# Mutating a nanobody against ribosomal protein uL23

The target is large ribosomal subunit protein uL23 from Candidatus Azambacteria.

Target sequence: MRQYVFRVAPRANKIEIARAVENLYGVTVIRVGTVRVPGKVRRRGRYAGFRPGYKKAIVTLKEGESIELMPK

Starting nanobody, numbered sequentially: QVQLQESGGGLVQAGGSLRLSCTASGRTSSINRMGWFRQAPGKEREFVATVFFILELTDYADSVKGRFTISRDNAKNTVYLQMNSLKPEDTAVYYCAAGRRSEPRREDGYDYWGQGTQVTVSS

Predicted complex (target, then binder):
């Protein structure tokens, strides 16, 4: 079974994510996992930079289905 | 029901920039993407750009790719279209649209429409 990673809205739940993928790509989603990637603080001298966190989803498709992999 | 209000249109010289805004109000939980279409006089309404809410994706018509940027402010239910390097052929009424159907580049994929804002690019 194929798995695909998406960056998703922070407040998106698994049901919304599955529905969005199914609607956009015309596929059947059998599982969604989510991972919160925390933000990162980087320090240089007296000033710190900040990389904001994000949420990603690992989407598993029905056997034999795939999504065309076209970056952005 | 969702209402859409566009703003930011106007007159600009070729090579210039404009930023359009569209704010959604009402039952905004019924939409999962917003985008822009445009219609020049005597032409069909054409797709410009869209942003998807859940998958954080954007899509652009080839004619505007690299010049226009769509973005979203979730806190304000507002979508922006930053238009750079404007050309006279970008002159049109720009319509904000919102929906949840599977056809993001087609008019019939959107359920709600704004009244439009005029963008005029002089040479």
């Amino acid at each position: 079974m194929r798995q695909y990673v998406f960056r998703v809205a922070p407040r998106a739940n698994k049901i919304e994510i599955a529905r969005a993928v199914e609607n956009l790509y015309g596929v059947t989603v059998i599982r969604v996992g989510t991972v919160r990637v925390p933000g990162k603080v980087r320090r240089r001298g007296r000033y710190a930079g900040f990389r904001p966190g994000y949420k990603k989803a690992i989407v598993t498709l029905k056997e034999g289905e795939s999504i065309e992999l076209m970056p952005k | 029901q969702v209402q859409l209000q566009e703003s930011g249109g106007g007159l600009v010289q070729a090579g210039g920039s404009l930023r359009l805004s569209c704010t959604a109000s009402g039952r905004t939980s019924s939409i999962n993407r917003m985008g822009w279409f445009r219609q020049a006089p005597g032409k069909e309404r054409e797709f410009v750009a869209t942003v998807f809410f859940i998958l954080e994706l954007t899509d652009y018509a080839d004619s505007v790719k690299g010049r226009f940027t769509i973005s979203r402010d979730n806190a304000k239910n507002t979508v922006y279209l930053q238009m750079n390097s404007l050309k006279p052929e970008d002159t049109a009424v720009y319509y904000c649209a919102a929906g949840r159907r599977s056809e993001p580049r087609r008019e019939d994929g959107y359920d709600y429409w704004g009244q439009g804002t005029q963008v005029t690019v002089s040479s």

Every structure and outcome here reflects a computer model's view of the interface, not a laboratory measurement.

## S102I

Q: Binder S102, in CDR3, only grazes target N23. What does isoleucine do there?

A: Predicted binding is reduced, so the starting design remains the incumbent. I102 reaches target A20, a contact that does not explain the decline.

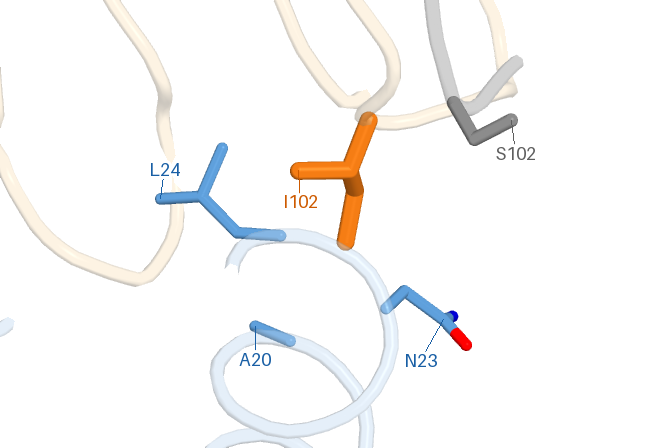
S102I near target A20, N23 and L24, with the old binder overlaid on the new pose (old side chain gray, new orange, target blue). In every panel, a dashed line is a polar contact in that particular model; the text goes by what most predictions agree on, which may be fewer bonds.

## F53K, E56V, L57Y

Q: In CDR2, F53 brushes target A9, and L57 brushes L24 and Y25. Binder E56 lies along target R7, V8 and A9, forming a salt bridge with R7. How do F53K, E56V and L57Y fare?

A: The candidate ranks better and becomes the incumbent. In a shifted pose, V56 trades the salt bridge for a backbone hydrogen bond with R7, K53 skims A9, and Y57 skims target K72. Binder N32 and L55 gain L24, and L55 exchanges target A20 for Y25. Backbone pairing may help, but no mutation can be credited alone.

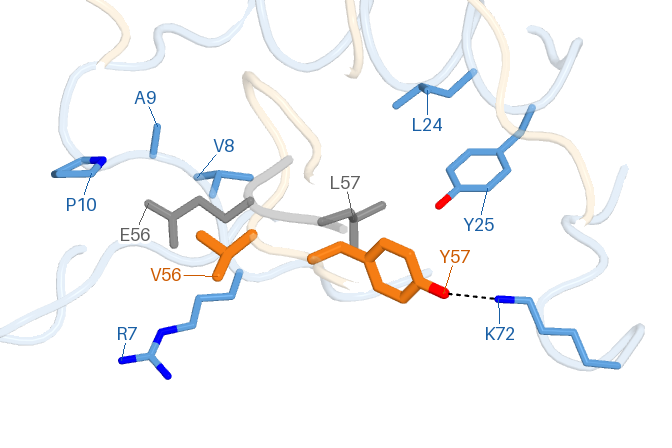
E56V and L57Y beside target R7, V8, L24 and K72.

## K53F, S102V

Q: Binder K53 grazes target A9, while S102 now rests against target L24 and Y25, with a backbone hydrogen bond to L24. What follows from K53F with S102V?

A: Predicted binding is greatly reduced. No reliable pose emerges to show which mutation is responsible.

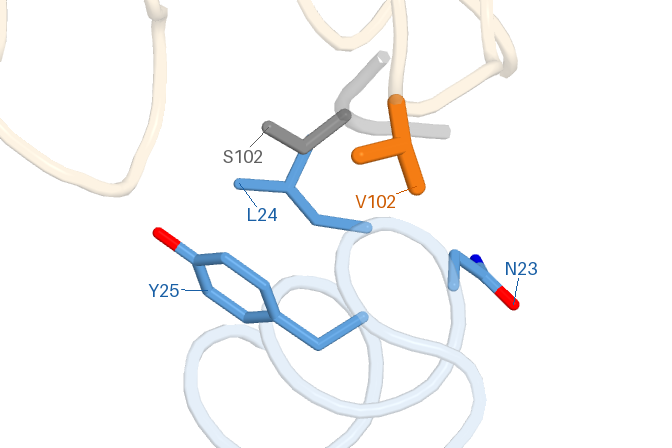
S102V near target N23, L24 and Y25.

## L55F, V56D

Q: Binder L55 sits among target F6, V21, L24 and Y25, and V56 lies along target R7 and V8. What about L55F with V56D?

A: The pair ranks far worse and cannot be placed confidently. The bulkier ring may crowd the hydrophobic patch, or aspartate may suit strand pairing poorly.

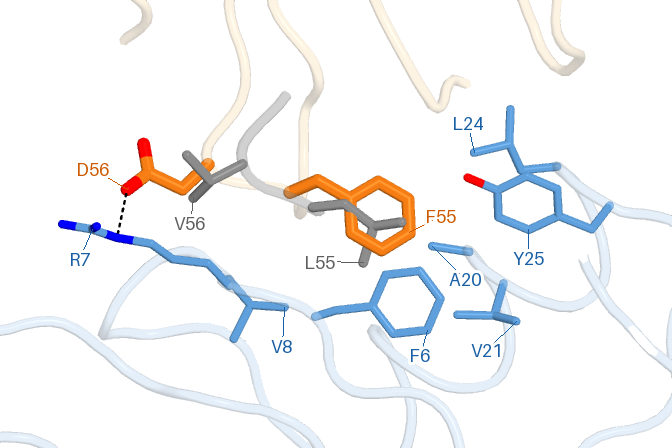
L55F and V56D with target F6, R7, V8 and V21.

## F52L

Q: Binder F52 leans on target L24. How does the smaller leucine compare?

A: F52L is predicted to improve binding and is kept. L52 still meets L24, now joined by binder Y57. Binder N32 and L55 leave L24, and L55 swaps target Y25 for A20. Less bulk may let CDR2 settle better against the helix.

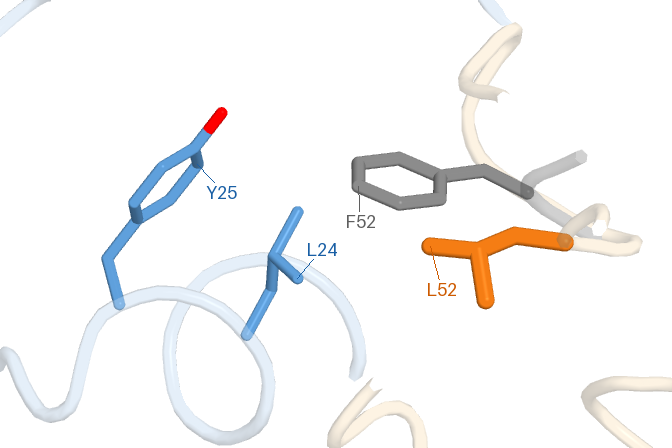
F52L beside target L24 and Y25.

## S102I

Q: In this incumbent, S102 rests on target L24. What does S102I do here?

A: It is computed to be unfavorable. I102 keeps L24 and adds target N23, so the contacts offer no clear reason.

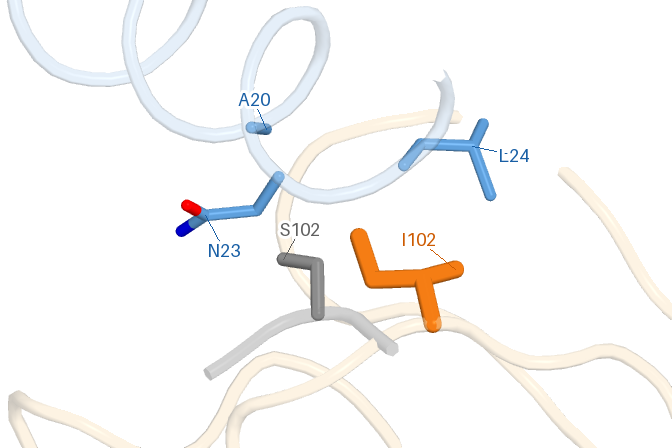
S102I with target A20, N23 and L24.

## E103L

Q: Binder E103 makes only glancing contact with target N23. What if it becomes leucine?

A: The candidate is predicted to bind more weakly. L103 finds no lasting partner, so the mutation may simply expose a hydrophobic side chain to water.

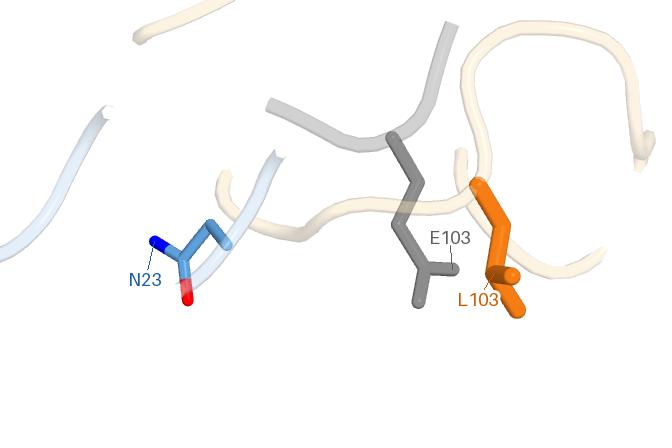
E103L near target N23.

## I54V, L55E, Y57D

Q: Binder I54 forms a backbone hydrogen bond with target A9 and nestles against E16, I17 and A20. Binder L55 covers target A20 and V21, and Y57 meets target L24. How do I54V, L55E and Y57D rank?

A: They rank far worse, without a dependable pose. Placing carboxylates against a hydrophobic surface is a likely cause, though shortening I54 may contribute.

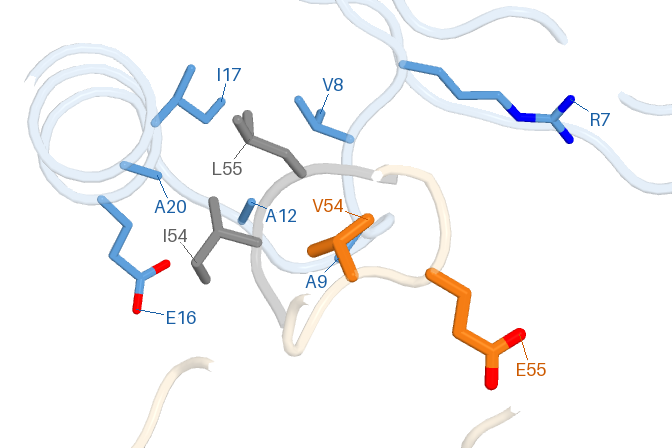
I54V and L55E, overlaid on the earlier pose, near target A9, I17 and A20.

## I54L, Y57R, R101V

Q: Binder I54 sits between target A9 and the helix, Y57 touches target L24, and R101 skims target N23. What comes of I54L, Y57R and R101V?

A: They are predicted to impair binding severely, and the pose is uncertain. Altered branching at position 54 or charge at 57 could disturb the fit.

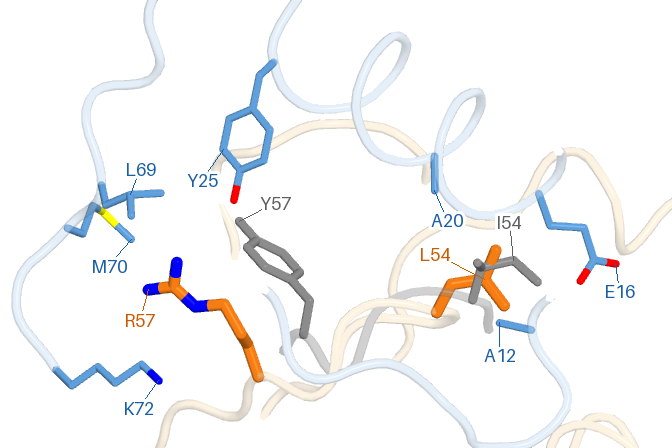
I54L and Y57R with target A12, E16, A20, Y25 and M70.

## R33Q, S102I

Q: Binder R33, in CDR1, has no stable target contact, and S102 lies against target L24. What happens with R33Q and S102I together?

A: Predicted binding is improved, and both are carried forward. I102 spans target A20 and L24, while Q33 remains without a stable partner. S102I alone ranks worse on the same incumbent, so R33Q makes the difference, perhaps by indirectly changing how CDR3 sits. Its effect without I102 is untested.

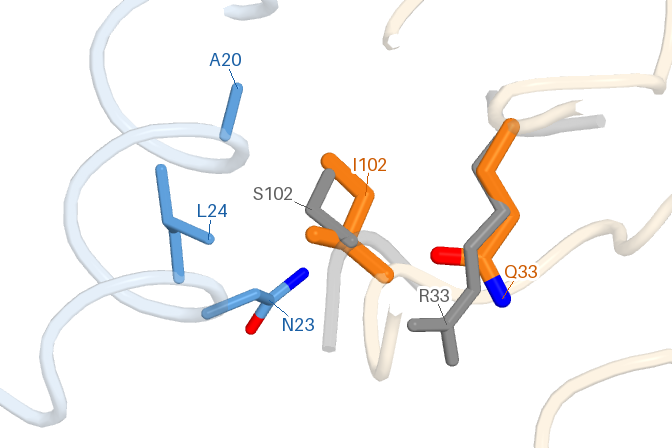
S102I and R33Q, shown with target A20, N23 and L24.

## Y57L, I102P, E103V

Q: Binder Y57 and I102 share target L24, I102 also meets A20, and E103 has no steady partner. How do Y57L, I102P and E103V perform?

A: The set is computed to be strongly unfavorable. L57 only brushes target L24 and Y25, P102 moves to target N23, and V103 stays unengaged. Lost hydrophobic cover on the helix probably matters, even though binder L55 gains target F6.

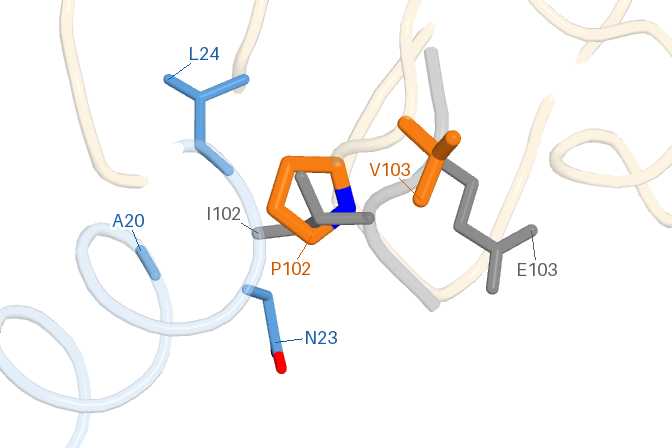
I102P and E103V near target A20, N23 and L24.

## V56E, E107A

Q: Binder V56 pairs with the backbone of target R7 and touches V8, while binder E107 has no lasting contact. What do V56E and E107A do?

A: Predicted binding is essentially unchanged, and the incumbent stays. E56 loses V8 but keeps the backbone bond, and A107 remains unengaged. That bond may matter more than valine's side chain.

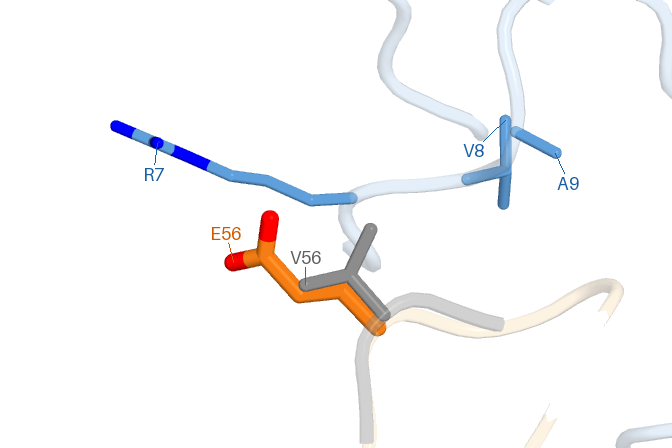
V56E beside target R7, V8 and A9.

## L52K, I54D, L55R

Q: Binder L52, I54 and L55 together cover the target helix at E16, I17, A20, V21 and L24. What is the effect of L52K, I54D and L55R?

A: Much weaker binding is predicted, with no trustworthy pose. Burying charges on this largely nonpolar face would probably be costly.

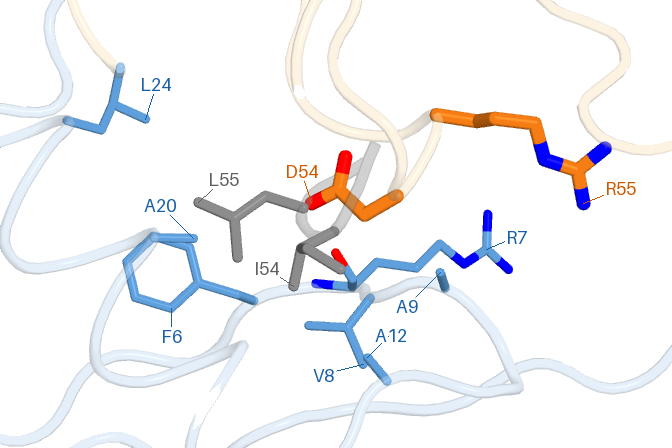
I54D and L55R, overlaid on the earlier pose, near target F6, A9, A12 and A20.

## P104W

Q: Binder P104, in CDR3, presses against target L24. How does tryptophan fare there?

A: It ranks far worse. W104 keeps L24 and reaches target M70, and binder L55 gains target F6, but binder Y57 loses L24. The large ring may displace Y57, or the loop may need proline's rigidity.

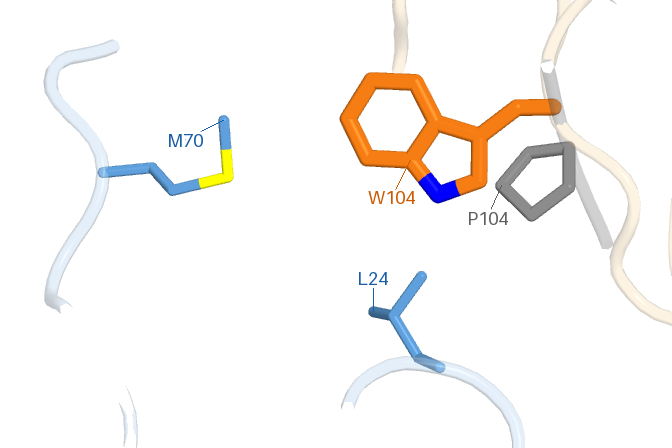
P104W with target L24 and M70.

## V56E, G99A, I102P

Q: Binder V56 lies along target R7 and V8, G99 has no stable contact, and I102 covers target A20 and L24. What about V56E, G99A and I102P?

A: Predicted binding is reduced. E56 keeps the backbone bond and adds a salt bridge with R7, but neither A99 nor P102 holds a target contact. Losing isoleucine's packing is a plausible cause.

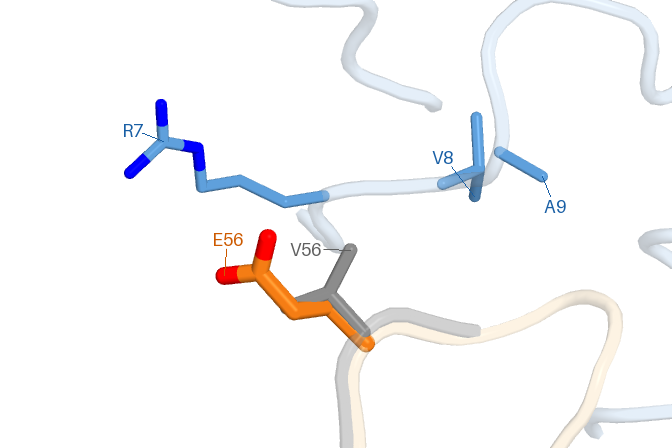
V56E alongside target R7, V8 and A9.

## L52P, Y57G, P104L

Q: Binder L52, Y57 and P104 all surround target L24. Where do L52P, Y57G and P104L lead?

A: They are computed to be highly unfavorable, leaving the pose unresolved. Moving prolines and adding glycine may reshape both loops around L24.

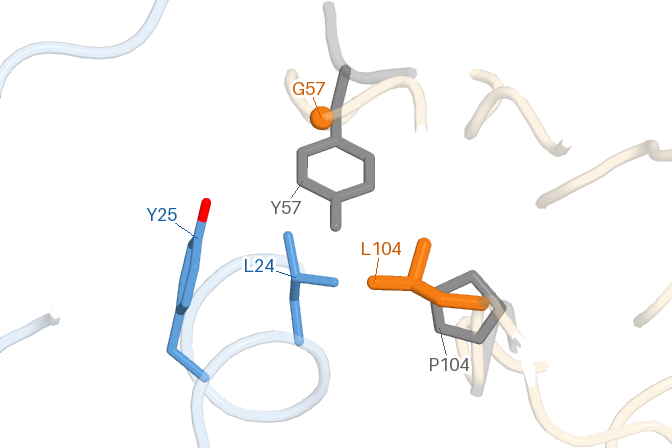
P104L and Y57G, overlaid on the earlier pose, near target L24 and Y25.

## K53L, L55I

Q: Binder K53 skims target A9, and L55 rests on target A20 and V21. How does K53L with L55I compare?

A: The candidate ranks worse. L53 still skims A9 and I55 adds target F6, but binder V56 loses target V8. Different branching at position 55 may nudge its neighbor, though removing the lysine could also matter.

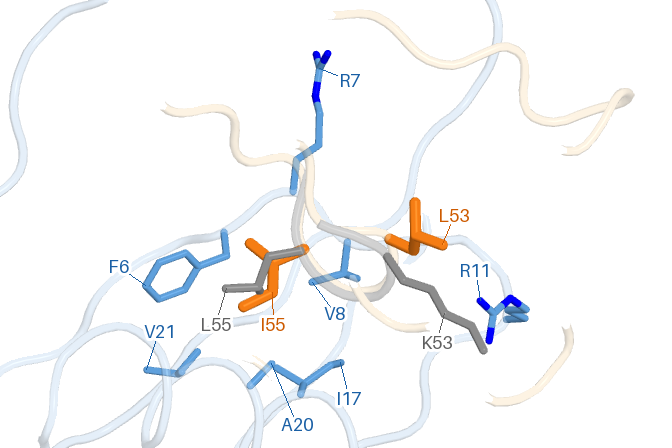
L55I and K53L with target F6, V8, A20 and V21.

## K53L, V56E, Y57N

Q: Binder K53 grazes target A9, V56 pairs with target R7, and Y57 leans on target L24. What results from K53L, V56E and Y57N?

A: Predicted binding is sharply reduced, and no convincing pose is found. Since an earlier candidate tolerates V56E, suspicion falls more on losing Y57 or K53.

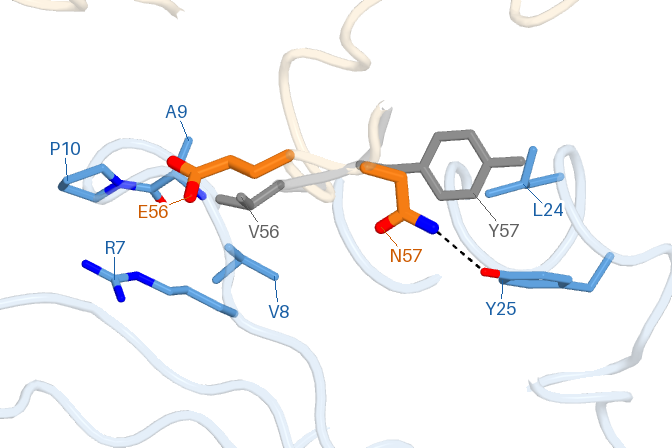
V56E and Y57N near target R7, V8, L24 and Y25.

## The final design: R33Q, F52L, F53K, E56V, L57Y, S102I

The best design is the incumbent formed by adding R33Q and S102I. It ranks far better than the start and has a confidently predicted interface.

Final sequence: QVQLQESGGGLVQAGGSLRLSCTASGRTSSINQMGWFRQAPGKEREFVATVLKILVYTDYADSVKGRFTISRDNAKNTVYLQMNSLKPEDTAVYYCAAGRRIEPRREDGYDYWGQGTQVTVSS

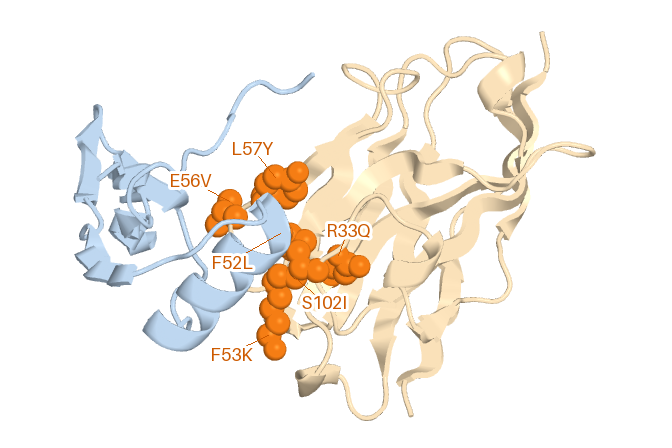
The final complex, with the target pale blue, the binder pale orange and mutated side chains as orange spheres.

The predictions favor hydrophobic cover on the target helix and backbone pairing with the neighboring strand and loop. In CDR2, I54 bonds to the backbone of target A9 and fits against A12, E16, I17 and A20. Binder L55 covers target A20 and V21, while V56 pairs with target R7, a role glutamate also appears able to fill.

Around target L24, they favor binder leucine at 52, tyrosine at 57, proline at 104, and isoleucine at 102 when accompanied by Q33. They disfavor tryptophan at 104 and leucine at 103, as well as combinations that put proline at 102 or charges at 52, 54, 55 or 57.